Student: The target is a VRR-NUC domain-containing protein from Acetobacteraceae: MMMRRHRPIQQRESALHTHIWEALQTLLPSDCLAWSVENNNLGPIRGKSHVARGCIAGVPDLHILYRGRLLLIELKIPTGRLTPKQQEFLANARHCGAPTAVCRSLEDVVAFLKEQGVRLKGAL

The starting binder is a nanobody, numbered sequentially along its chain: QVQLVESGGGLVQPGGRLRLSCAASGFTFTRYAFQWYRQSPGTERELVAAISRDGRETDYGDSVKGRFTISRDNAKTTVYLEMNSLKPEDTATYYCSAEGILSSYWGRGTQVTVSS

Computed backbone of the complex, before any changes:
């Protein structure tokens, strides 16, 4: 018997990430190179090893390289908020000239990319 | 010019009620998610409540669940925090925060003091 529950915040964000990533595979033009960064649920031992190799907490979920510019997208569920480490990273990235966004839906991502001049494929 | 102005704070006895308001201006209100944070002297800011852009989802800190309610009024461009069953540990400066795609804003805060 299946019991209905609210998803944990991490599962809801992961589902949003997957949905957006799948949509981007059809929407991004050939002059965009995109990739995801995942550093959640690494555990104490693996998390410590990652930090020693220069992995940084607060790095955004999605990176898009477009005409030499790095576009950085943090994904959040509708009630989600940037952590202090995410806030710090995004501020540093903006200081270095990288466009950043906090997106809560595919529509947010599309709006950001259009504002950056990306010509998305399809009817959008 | 963007402004978030908190109001409704004050001195109240334990078990009392307060309603905080956050009046927003200078941006498109419906494009922003809102949060209330609080901070006591010597502590880090902690999340109290959050509300989505369309008002359909809310979330609360564990210590305030069942006692506090966040809401928003698009016509008045105002976010509220209804605070019931107040405890001395709720004493803090309460800050309103707005978070959009490209930018976020903070108010200056309003003091809530719960003292017997």
């Amino acid at each position: 018997m299946m019991m209905r529950r609210h998803r944990p915040i991490q599962q809801r964000e992961s589902a949003l990430h997957t949905h957006i990533w799948e949509a981007l595979q059809t929407l991004l033009p050939s002059d965009c190179l995109a990739w995801s960064v995942e550093n959640n649920n690494l555990g104490p031992i693996r998390g410590k090893s990652h930090v020693a190799r220069g992995c940084i907490a607060g790095v955004p979920d999605l990176h898009i390289l477009y005409r030499g510019r790095l576009l950085l997208i943090e994904l959040k569920i509708p009630t989600g908020r940037l952590t202090p480490k995410q806030q710090e990273f995004l501020a540093n990235a903006r200081h270095c000239g990288a466009p950043t966004a906090v997106c809560r839906s595919l529509e947010d991502v599309v709006a950001f990319l259009k504002e950056q001049g990306v010509r998305l494929k399809g009817a959008l | 010019q963007v402004q978030l102005v908190e109001s409704g704070g004050g001195l109240v006895q334990p078990g009392g009620r307060l309603r905080l308001s956050c009046a927003a201006s200078g941006f498109t209100f419906t494009r922003y998610a809102f949060q209330w944070y609080r901070q006591s002297p010597g502590t880090e800011r902690e999340l109290v409540a959050a509300i989505s852009r369309d008002g359909r989802e809310t979330d609360y800190g564990d210590s305030v669940k069942g006692r506090f309610t966040i809401s928003r009024d698009n016509a008045k461009t105002t976010v509220y925090l209804e605070m019931n069953s107040l405890k001395p540990e709720d004493t803090a400066t309460y800050y309103c925060s707005a978070e959009g795609i490209l930018s976020s804003y903070w108010g200056r805060g309003t003091q809530v003091t719960v003292s017997s």

Where does it sit?

Tutor: Its CDR1 and CDR2 meet the target loop from P78 to L82, with CDR2 also reaching the helical residues R12 and D108. CDR3 spans that loop, R104, the strand holding A101 and V102, and the helix bearing F112. All structures and binding effects here are computed, so experiments might show something different.

Student: If we make R53Y in the binder, do we lose affinity?

Tutor: Yes, predicted affinity falls sharply. R53 in CDR2 forms a salt bridge with target D108, and with tyrosine the nanobody cannot be placed reliably. Losing the positive charge is a likely cause.

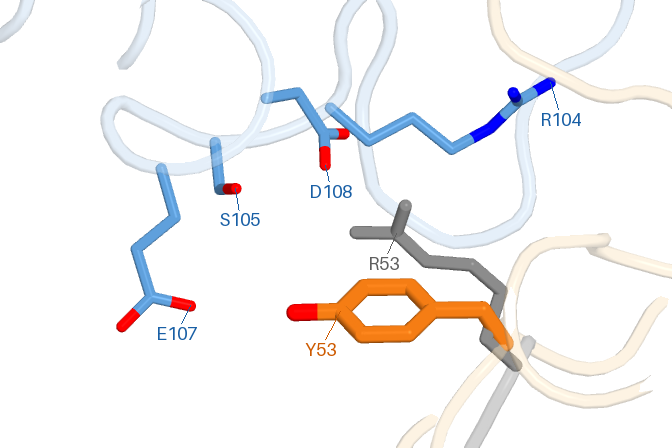
R53Y beside target R104, S105, E107 and D108, with the old side chain gray, the new one orange and target residues blue. Each close-up shows one of several predicted models, with close polar atoms joined by dashes; the discussion ignores those that don't recur across predictions.

Student: Say what D59L does to the interaction.

Tutor: It is predicted to loosen it greatly. D59 in CDR2 rests against target T79, whereas the mutant has no dependable docking position. This spot may prefer a polar side chain, though that contact hardly explains so large a loss.

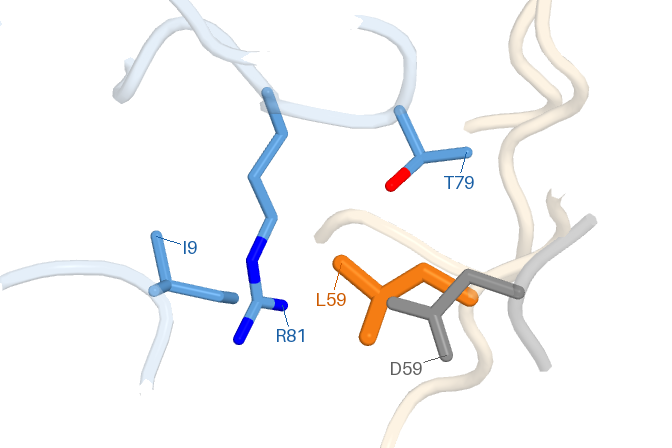
D59L beside target I9, T79 and R81.

Student: How does Q35F compare with the running best, still the starting design?

Tutor: It far outperforms it in predicted affinity and becomes the running best. Q35 in CDR1 touches only target R81, while phenylalanine lies against T79, G80 and R81. A flat ring probably suits this loop because glycine leaves the backbone exposed.

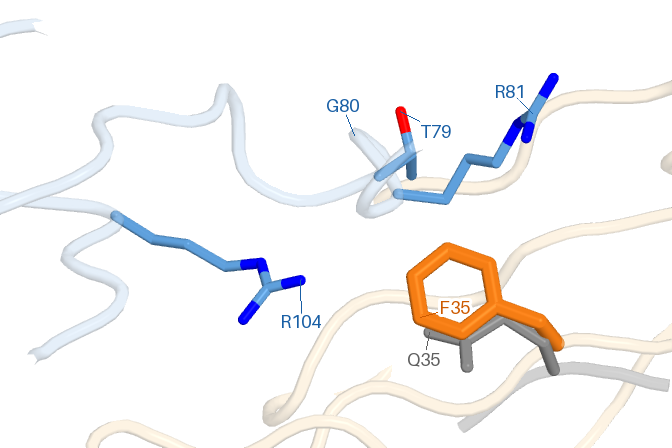
Q35F beside target T79, G80, R81 and R104.

Student: If we add E57Y, do we lose affinity?

Tutor: Yes, modelled affinity drops steeply. E57 in CDR2 touches target P78 and pairs with R12. Tyrosine keeps the proline contact but loses the salt bridge, which suggests that the charge is what matters.

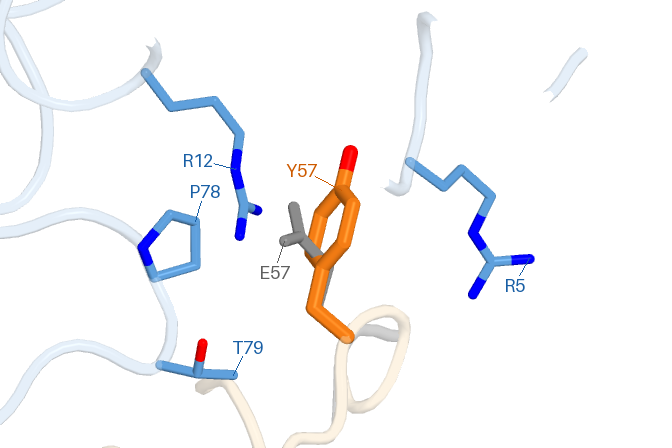
E57Y beside target R5, R12, P78 and T79.

Student: What does A33G do to the interaction?

Tutor: It loosens it in the prediction. A33 in CDR1 only grazes target P78 and R104, and glycine makes no lasting contact. Binder E99 also loses its packing against target R81 and its hydrogen bond to the L82 backbone, so the methyl group may help hold nearby residues in place.

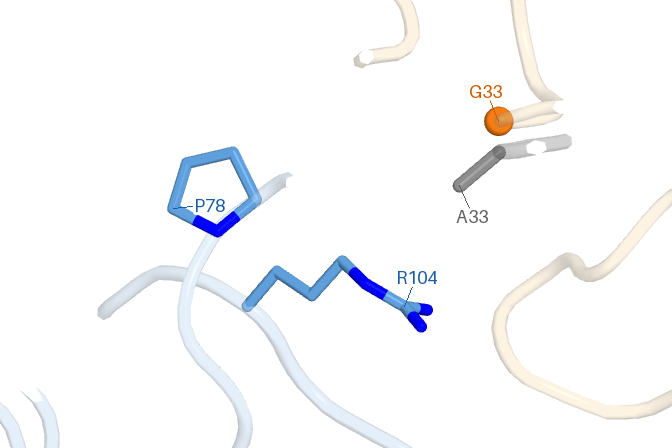
A33G beside target P78 and R104.

Student: How does the F35I mutant compare with the running best?

Tutor: It falls far short in predicted affinity. The ring covers target T79, G80 and R81, but isoleucine keeps no consistent contact. Its shorter, branched shape probably cannot reach the loop.

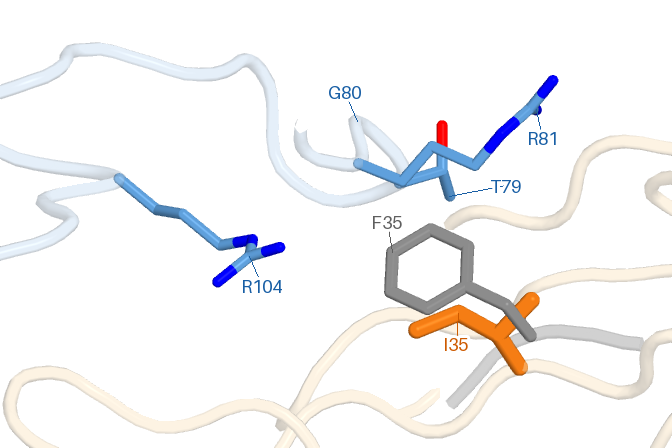
F35I beside target T79, G80, R81 and R104.

Student: Do we lose affinity with D59G?

Tutor: Yes, computed affinity falls. In the running best, D59 just brushes target I9 and T79. Glycine brushes only T79, and binder I101 loses its contact with target A101. Since leucine also does poorly, aspartate may support the shape of CDR2, but these faint contacts leave the reason open.

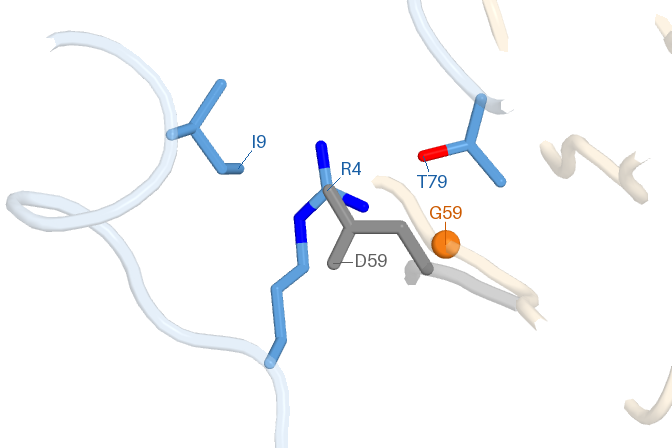
D59G beside target R4, I9 and T79.

Student: Say what E99G does to the interaction.

Tutor: It is expected to loosen it severely. E99 in CDR3 lies against target R81 and L82, hydrogen-bonds to the L82 backbone and forms a salt bridge with R104. With glycine, no trustworthy arrangement emerges, plausibly because both the acidic group and the stem that positions it are gone.

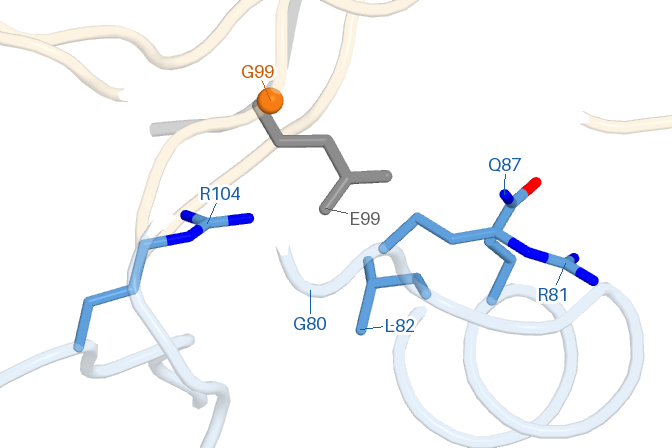
E99G, laid onto the earlier design's pose, beside target G80, R81, L82, Q87 and R104.

Student: How does F35M measure up to the running best?

Tutor: It falls short in modelled affinity. Methionine keeps target R81 but gives up T79 and G80, and binder Y37 loses its own contact with R81. A flexible hydrophobic chain seems a poor substitute for the ring's broad face.

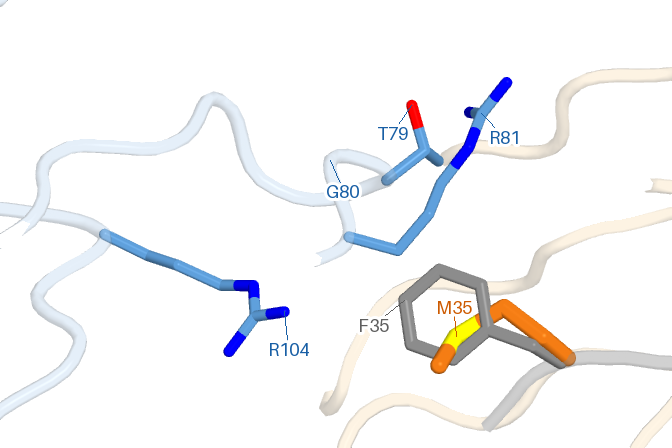
F35M beside target T79, G80, R81 and R104.

Student: If we make I101Y, do we lose affinity?

Tutor: Yes, predicted affinity falls. Binder I101 in CDR3 touches target A101 and D108, and its backbone hydrogen-bonds to that of V102. Tyrosine keeps A101 and the backbone bond, trades D108 for F112 and adds a hydrogen bond to E115. Those contacts do not explain the loss, though a rigid ring may fit awkwardly here.

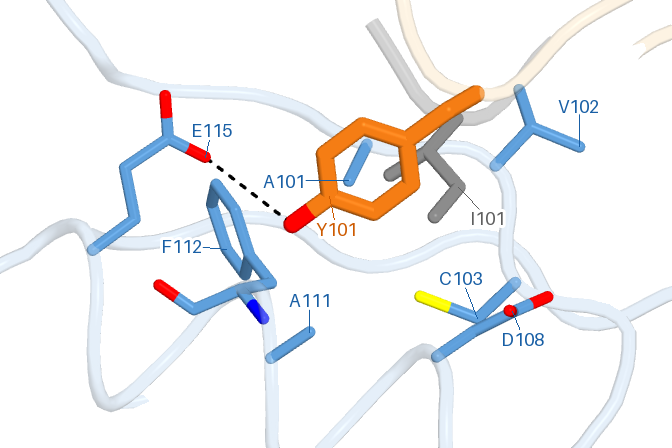
I101Y beside target A101, V102, C103, D108, A111, F112 and E115.

Student: What does R53L do to the interaction?

Tutor: It loosens the modelled interaction. The salt bridge to target D108 disappears, and leucine finds no stable partner. Target R81 gains a hydrogen bond from binder S97 and a salt bridge from E99, apparently without making up the difference. As with tyrosine, the missing positive charge looks responsible.

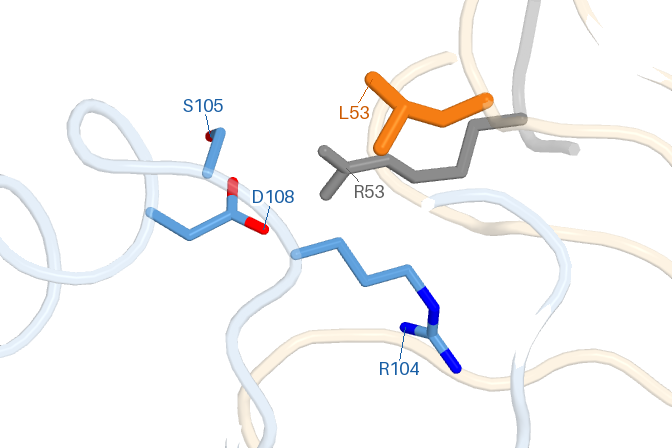
R53L beside target R104, S105 and D108.

Student: How does the I101M mutant compare with the running best?

Tutor: It outperforms it in predicted affinity, so the change is carried forward with Q35F. Methionine keeps the backbone bond to target V102 and the contact with D108, and exchanges A101 for F112. Binder L102 does the reverse, leaving F112 for A101. Target R81 gains a hydrogen bond from binder S97 and a salt bridge from E99, while losing Y37. An unbranched, flexible chain may settle against the helix more easily than isoleucine or tyrosine, though the shifts elsewhere could contribute.

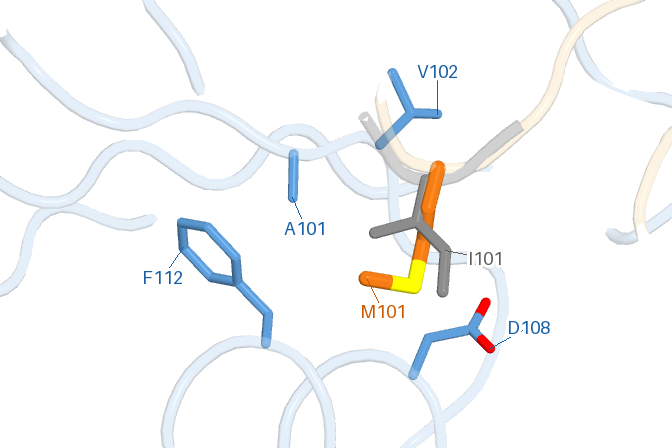
I101M beside target A101, V102, D108 and F112.

Student: If we add S52M, do we lose affinity?

Tutor: Yes, a large drop is predicted. S52 in CDR2 sits against target P78, and with methionine the nanobody's placement becomes uncertain. There is probably too little room for a long side chain.

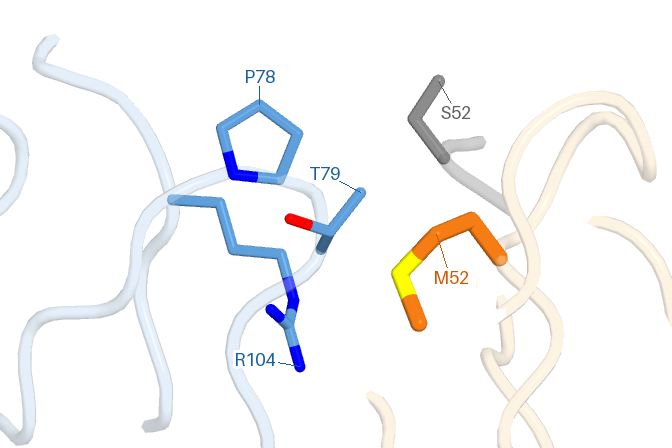
S52M beside target P78, T79 and R104.

Student: Say what A50G does to the interaction.

Tutor: It is computed to loosen it. A50 in CDR2 presses against target T79, which glycine scarcely reaches, and binder S97 loses its hydrogen bond to R81. Binder F35, Y37 and M101 gain contacts with target T79, R81 and C103 respectively, but these seem not to repay the losses.

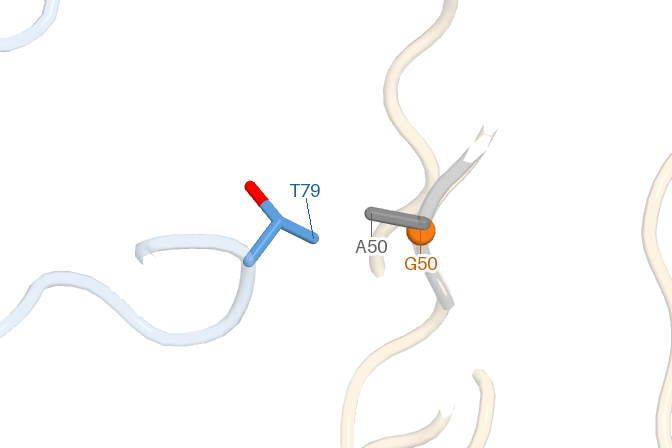
A50G beside target T79.

Student: How does F35Q compare with the running best?

Tutor: It falls short in expected affinity. Here F35 touches target G80 and R81, while the restored glutamine reaches only R81. Although binder Y37 regains its R81 contact, the ring's wider coverage still appears to matter with M101 present.

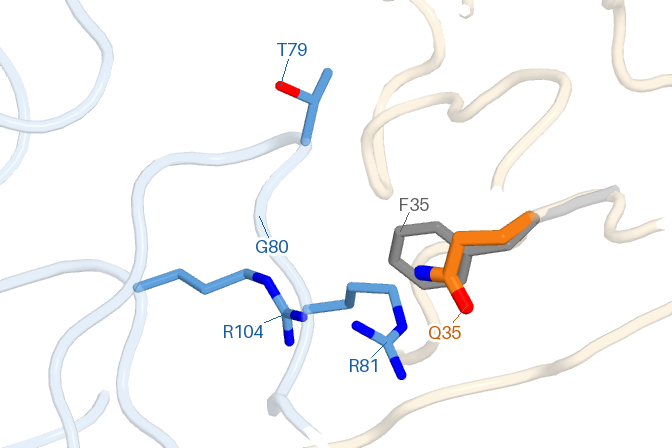
F35Q beside target T79, G80, R81 and R104.

Student: If we make L102Y, do we lose affinity?

Tutor: No, we gain predicted affinity, and this mutant becomes the running best. Binder L102 in CDR3 touches target A101. Tyrosine keeps that contact, adds F112 and hydrogen-bonds to E115, while binder Y37 returns to target R81. The ring probably suits the hydrophobic patch, with its hydroxyl meeting the acid at the edge. Tyrosine at binder position 101 reaches those same partners yet fares worse, so where the ring is anchored seems to matter.

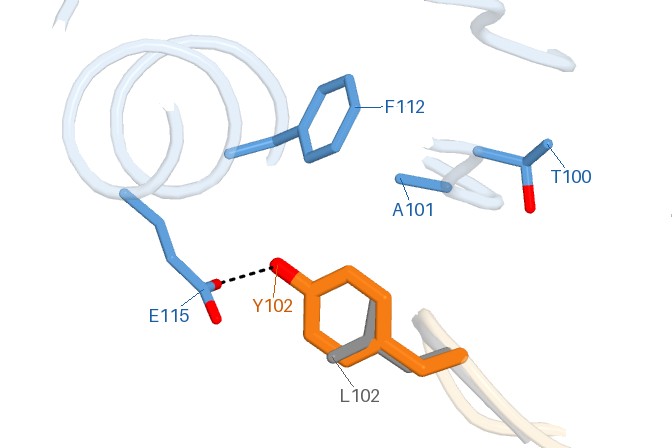
L102Y beside target T100, A101, F112 and E115.

Student: Which design is best overall?

Tutor: Q35F+I101M+L102Y, which is predicted to bind far better than the start: QVQLVESGGGLVQPGGRLRLSCAASGFTFTRYAFFWYRQSPGTERELVAAISRDGRETDYGDSVKGRFTISRDNAKTTVYLEMNSLKPEDTATYYCSAEGMYSSYWGRGTQVTVSS

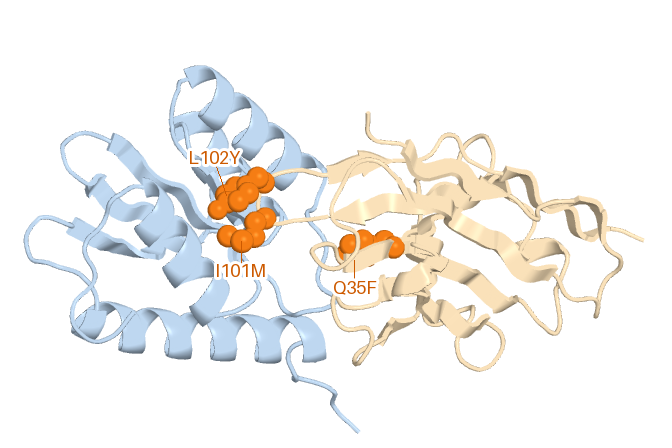
The whole final complex, with the target pale blue, the binder pale orange and the side chains of Q35F+I101M+L102Y as orange spheres.

Student: What does this target want from a binder?

Tutor: The predictions favor a flat aromatic ring at binder position 35, over target T79, G80 and R81, with framework residues Y37 and L47 also against R81. In CDR3 they favor flexible methionine at 101, bonded through its backbone to target V102, and tyrosine at 102, reaching A101, F112 and E115. They also favor keeping the charge pairs: binder R53 with target D108, E57 with R12, and E99 with R104.

Near target P78 and T79, the binder's small A33, A50 and S52 are best left alone, as is D59. The changes to avoid, as modelled, are removing those paired charges, trimming even lightly contacting residues to glycine, lengthening position 52, placing tyrosine at 101 and giving up the ring at 35.